# Shaping a nanobody's loops against a four-helix bundle

The target is a bacterial four-helix bundle protein. The site lies across helices from near the two ends of its chain, where leucine and methionine side chains sit among charged and polar ones.

Target sequence: MVKMDKSYKNLKIWQKADLVFDMVCEDIKNWPNDKVANSISYQVLDSTGSISANIAEGYGRGGPREFEQFLRYSRGSCAETDNWLFKAQKRNFITDSRYKSYEKLMEELNIKESTK

Starting nanobody sequence: EVQLVESGGGLVQPGGSLRLSCAASGRRTVFLAMAWFRQAPGQEREFVAGIRAVDGSTLYADSVRGRFTNSRDNSKNTLYLQMNSLRAEDTAVYYCAADDVLTDDVPTSPSEFQYWGQGTLVTVSS

Here is the predicted structure of the unmutated complex.
Amino acid sequence: MVKMDKSYKNLKIWQKADLVFDMVCEDIKNWPNDKVANSISYQVLDSTGSISANIAEGYGRGGPREFEQFLRYSRGSCAETDNWLFKAQKRNFITDSRYKSYEKLMEELNIKESTK
Amino acid sequence: EVQLVESGGGLVQPGGSLRLSCAASGRRTVFLAMAWFRQAPGQEREFVAGIRAVDGSTLYADSVRGRFTNSRDNSKNTLYLQMNSLRAEDTAVYYCAADDVLTDDVPTSPSEFQYWGQGTLVTVSS
């Protein structure tokens, strides 16, 4: 039996991405049951899930070059997630202040430099 | 609408322990800040303990540090307050407060919280 390395759960960027996924999961439960809301919810769940999944995969592959590449994929998923959340905010599925919270969290996930 | 419901209050002797719980009902959300406040008769509502969900940062009022432990179950969006070594001055109505907006620091002012419970009474008497 191969023992999986689950240490990616200790990464702050993964924990933040996981929190964003939980936020999306709960927020979409309040959205109306119509074609637009359902389409956006499907898309944003997929893109948000990819943020943390890419972090975990990059970590699990075990090389610094591969980790950096998967973090780039994760940043792409952040941009896609922002696209769908912006569309949700414009349709009042989430409040302006909730969207700003998402936006700030996505920006923090995109920061690669340890210095200011 | 979000409703916060506190539980676990009661009568306890000095030196005793109680565990308060706060759970949400109604509209679903993940809170980004949660806190406990308390109010004794004739007093203003005072901060007891708070937690920032994004990084788990916690802050305690000086009067309770070392005796109370604030914790949050991320998967259940539930806030707990373990109160040990209770004193008569801890007697108050305890309120759960929450907000779904991200803050830079652990919020400690009542004005920073949008959602409030109705409170649970804790009485510490010999």

Numbering runs sequentially along each chain, without an antibody scheme. All structures and outcomes here come from computation, not from experiments. Each round makes substitutions in the baseline, the best design so far, and is compared with it.

## The CDR1 and CDR3 contacts

Round 1 changes V to R at position 30 and L to V at position 102. In the binder's CDR1 loop, V30 rests against target D22, M23 and E26. In CDR3, L102 lies against target S101, K104 and L105. The variant ranks far lower, and no reliable bound structure emerges. Arginine may crowd its site or valine may fall short, but the pair cannot tell us which.

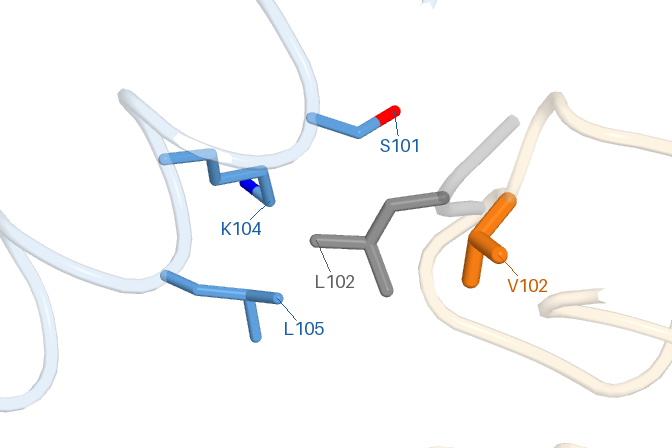
L to V at position 102, overlaid on the earlier pose, with the old side chain gray, the new one orange, and target S101, K104 and L105 blue. These views use one predicted model apiece and draw its polar contacts as dashes; the text counts only contacts that most of the models share.

Round 2 tries D to K at position 100 and L to R at position 102. The old residues make backbone hydrogen bonds to target R98 and S101, respectively. Predicted binding is much weaker, and the binder's placement is uncertain. Adding positive charges near target R98 and K104 plausibly causes repulsion.

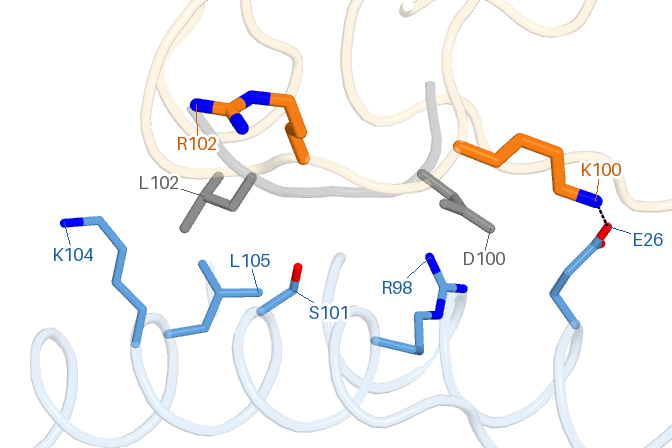
D to K at position 100 and L to R at position 102, with target R98, S101 and K104.

Round 3 pairs L to I at position 32, which touches target M23, with L to M at position 102, beside target L105. The pair is computed to be highly unfavorable and yields no dependable pose. Both replacements are hydrophobic, which suggests that shape matters as well as oiliness.

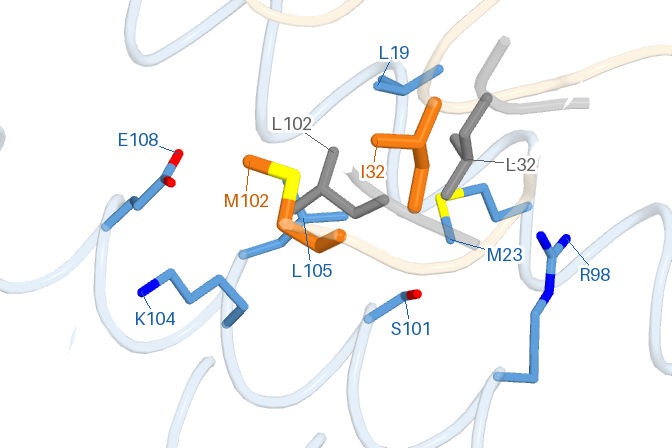
L to I at position 32 and L to M at position 102, with target M23, S101 and L105.

Round 4 changes R to K at position 27 and L to Y at position 32, where the old side chains touch target N30 and M23, respectively. This is expected to hurt badly. With no trustworthy complex to inspect, one guess is that tyrosine's hydroxyl is poorly accommodated near the nonpolar M23. The starting design remains the baseline.

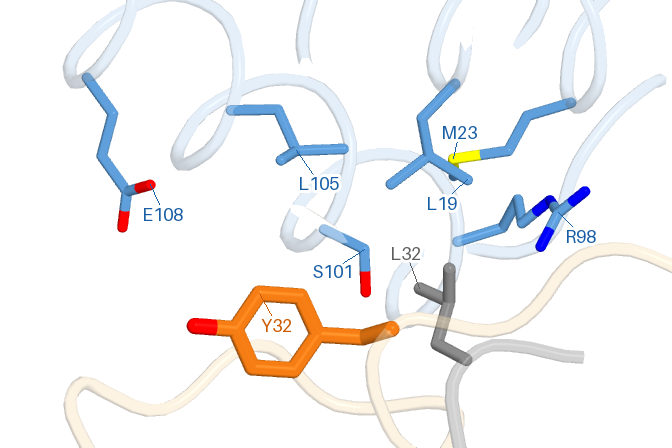
L to Y at position 32, with target L19, M23 and L105.

## Around target L19 and E26

Round 5 makes V to I at position 30 and A to R at position 53. Besides its packing, binder V30 has a backbone hydrogen bond to target R98, while A53 in CDR2 only grazes target L19. The variant ranks higher and becomes the baseline.

Binder R53 now leans on L19, probably through its long hydrocarbon stem. Binder I30 keeps target D22 and E26, leaves M23, and moves its backbone bond to E26. Nearby, binder T29 gains a backbone bond to E26, and binder R28 forms a salt bridge with target D27. Either the added packing or the resettled loop could explain the gain.

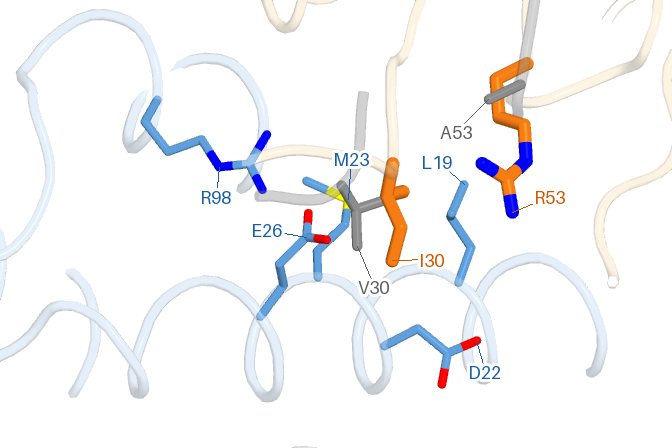
V to I at position 30 and A to R at position 53, with target L19, D22 and E26.

## CDR3 and the helix carrying S101

Round 6 introduces L to F at position 102 and E to D at position 112. Binder L102 covers target S101, K104 and L105, whereas E112 has no lasting target contact. The pair is predicted to be helpful, and both substitutions carry forward.

Binder F102 keeps leucine's contacts and reaches target E108. Binder L32 picks up target L105, though the salt bridge from binder D104 to target K104 disappears. Since D112 also lacks a steady contact, the ring's broader packing is the likelier cause.

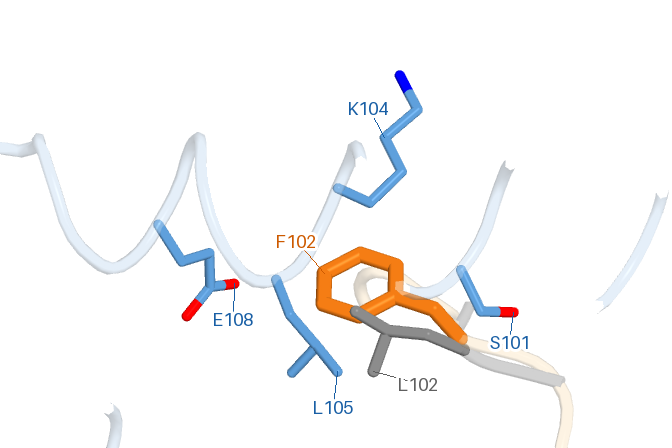
L to F at position 102, with target S101, K104, L105 and E108.

Round 7 tests D to Y at position 100 and F to W at position 102. Binder D100 now only brushes target R98 and S101, while F102 spans the helix from S101 to E108. Predicted binding is far weaker, with no convincing docked arrangement. The larger aromatics together may be more than this space can hold.

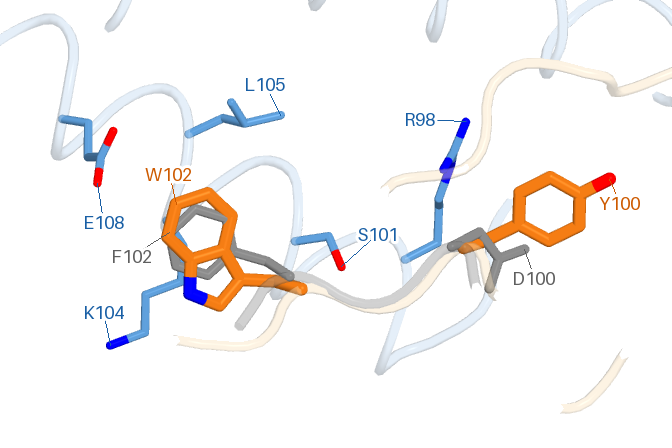
D to Y at position 100 and F to W at position 102, with target R98, S101 and E108.

Round 8 combines T to S at position 29 with F to Y at position 102. Binder T29 hydrogen-bonds to target E26 through backbone and side chain, and F102 lies against the helix carrying S101. The result ranks lower.

Binder Y102 preserves the packing and adds a hydrogen bond to target E108. However, S29 hardly reaches the target, binder R28 loses its salt bridge, and the backbone bond of binder I30 shifts from target E26 to R98. A loosened CDR1 may outweigh whatever tyrosine adds.

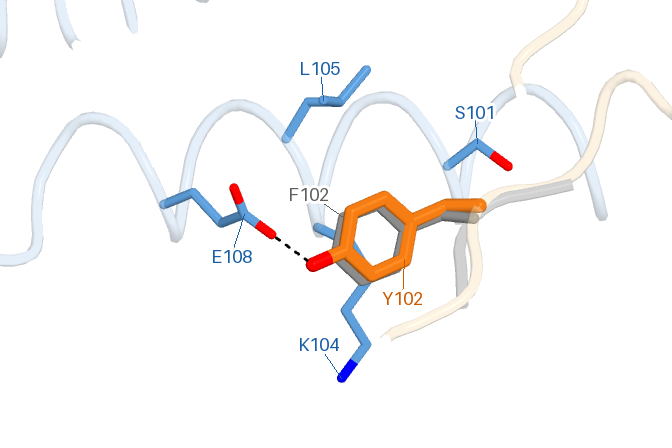
F to Y at position 102, with target S101, K104, L105 and E108.

Round 9 changes only D to L at position 99, a CDR3 residue with no persistent target contact. The substitution is computed to be favorable and joins the baseline. Leucine makes no steady contact either, so the contacts do not explain the gain. An effect on the loop's own shape is possible.

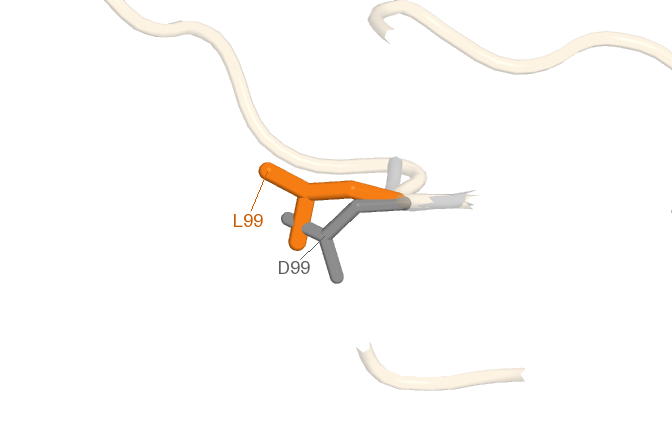
D to L at position 99, with no target residue near enough to draw.

## Between target M23, R98 and L105

Round 10 takes T to S at position 29 and L to V at position 32. The threonine bonds to target E26, and the leucine bridges target M23 and L105. The pair is predicted to be very harmful, leaving no reliable pose. Valine may be too short to bridge the helices, and serine may again loosen CDR1.

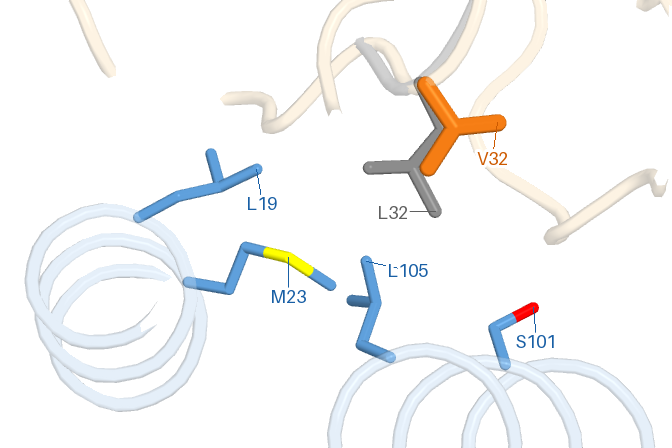
L to V at position 32, overlaid on the earlier pose, with target L19, M23, S101 and L105.

In round 11, the substitution is D to P at position 100, where the aspartate has a backbone hydrogen bond to target R98. This is expected to hurt. Proline keeps that bond, so the contacts offer no explanation. Its ring may constrain the loop awkwardly, or a negative charge near R98 may be useful.

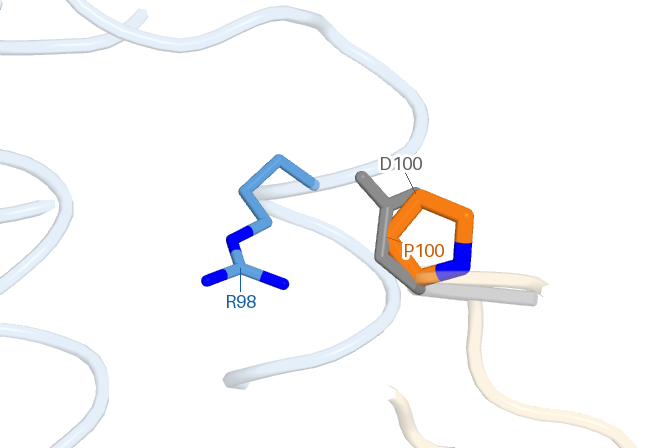
D to P at position 100, with target R98.

Round 12 swaps F to M at position 102, replacing the ring that covers target S101, K104, L105 and E108. Predicted binding is weaker. Methionine touches the same residues, but binder L32 loses target L105. A flat, rigid ring seems to support this patch better than a flexible chain.

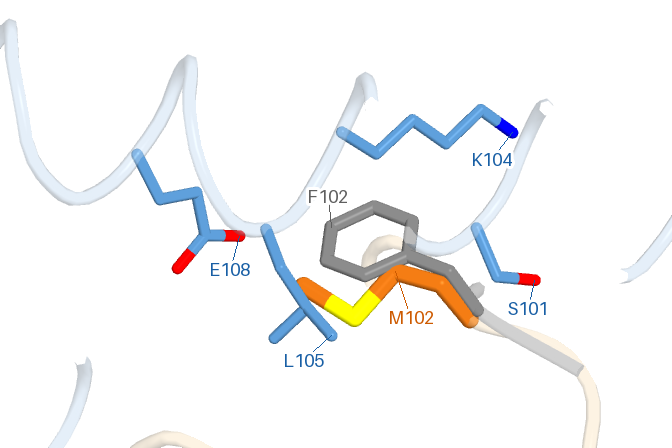
F to M at position 102, with target S101, K104, L105 and E108.

Round 13 brings L to F at position 32 and F to Y at position 102. Both old residues touch target L105, with L32 also meeting M23 and F102 extending to E108. The design ranks higher, and both substitutions are kept.

Binder F32 retains M23 and L105 and adds target S101. Binder Y102 trades packing against E108 for a hydrogen bond to it. These gains apparently outweigh losing the bond from binder D100 to target R98 and bringing binder D55 near the similarly charged E108. Neither substitution is tested alone.

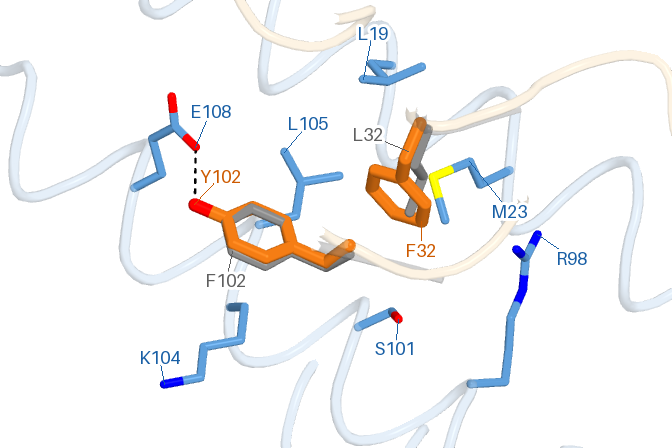
L to F at position 32 and F to Y at position 102, with target M23, S101, L105 and E108.

## The acidic residues E26, D27 and E108

Round 14 makes I to V at position 30 and Y to F at position 102. Binder I30 sits against target D22 and E26, and Y102 hydrogen-bonds to target E108. The pair is computed to be unfavorable. Valine gains a backbone bond to E26 but loses D22, while phenylalanine lacks the hydroxyl for E108. Either loss could be responsible.

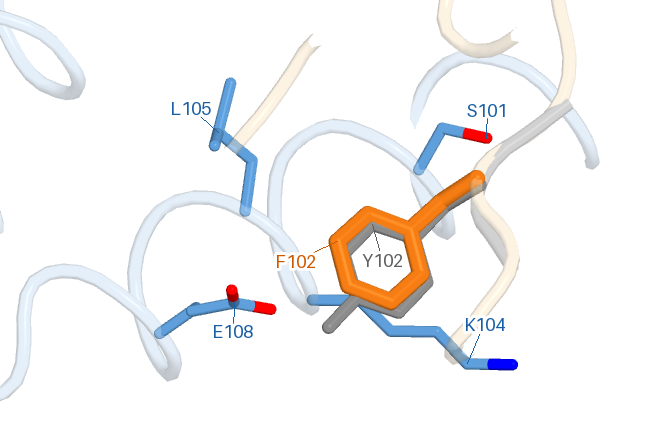
Y to F at position 102, with target S101, K104, L105 and E108.

Round 15 changes R to L at position 28 and T to S at position 29. Binder R28 forms a salt bridge with target D27, although it lies near the positive R98, and T29 bonds to target E26. The variant ranks much lower.

Both new residues merely skim E26, and binder I30 slips from E26 onto target M23. The lost polar contacts probably help hold CDR1 against this acidic stretch.

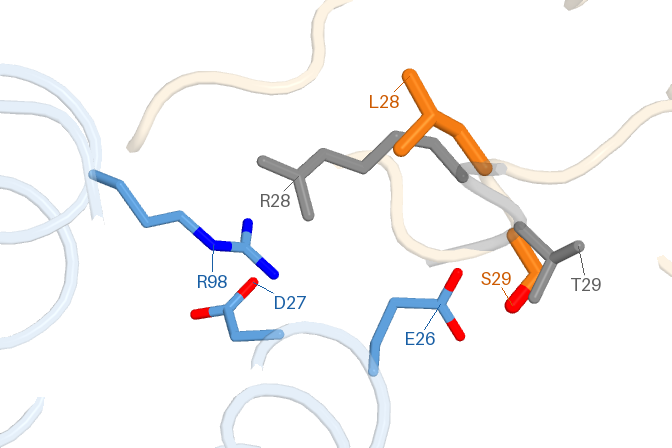
R to L at position 28 and T to S at position 29, with target E26, D27 and R98.

Round 16 tries I to N at position 30, where isoleucine lies against target D22 and E26. Predicted binding is much weaker. The asparagine touches target L19 and E26 and hydrogen-bonds to E26, but loses D22, while binder R28 comes against target R98. The new bonds may not repay the cost of stripping water from an amide and giving up hydrophobic packing.

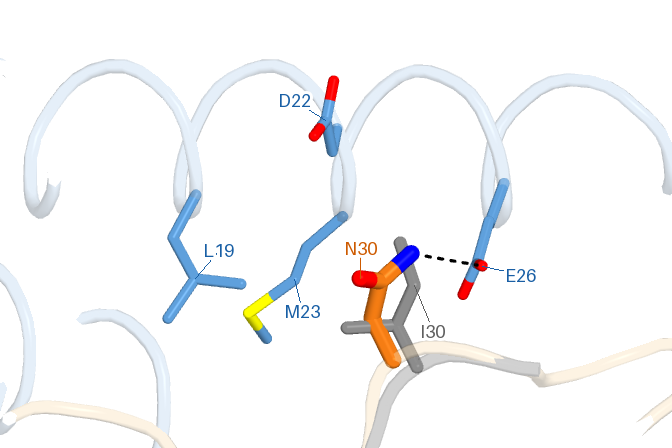
I to N at position 30, with target L19, D22, M23 and E26.

## What this target wants from a binder

The best design comes from round 13. It ranks far higher than the start, and its interface is predicted with confidence. Its new residues are I30, F32, R53, L99, Y102 and D112.

Final nanobody sequence: EVQLVESGGGLVQPGGSLRLSCAASGRRTIFFAMAWFRQAPGQEREFVAGIRRVDGSTLYADSVRGRFTNSRDNSKNTLYLQMNSLRAEDTAVYYCAALDVYTDDVPTSPSDFQYWGQGTLVTVSS

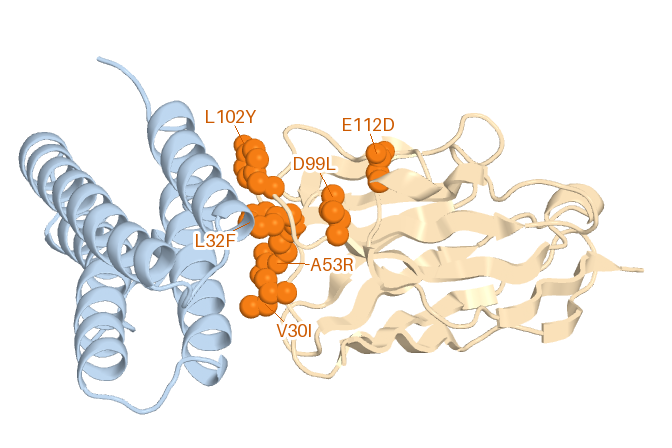
The whole final complex, with the target pale blue, the binder pale orange and side chains that differ from the start as orange spheres.

The predictions favor aromatic packing around target S101 and L105: phenylalanine at binder position 32, reaching across to M23, together with tyrosine at 102, bonding to E108. Along target D22, E26 and D27, they favor arginine at binder position 28 for a salt bridge, threonine at 29 for hydrogen bonds, and hydrophobic isoleucine at 30.

In the modelled CDR2, binder R53 covers target L19, binder V54 meets K16, L105 and E108, and binder R52 forms a salt bridge with E108, although positions 52 and 54 are never varied. In CDR3, leucine is preferred to aspartate at 99, despite having no steady target contact.

The predictions argue most directly against asparagine at binder position 30, proline at 100 and methionine at 102, each tested alone. Evidence from pairs also discourages serine at 29, arginine at 30, valine, isoleucine or tyrosine at 32, and placing positive charges or extra bulk at both 100 and 102.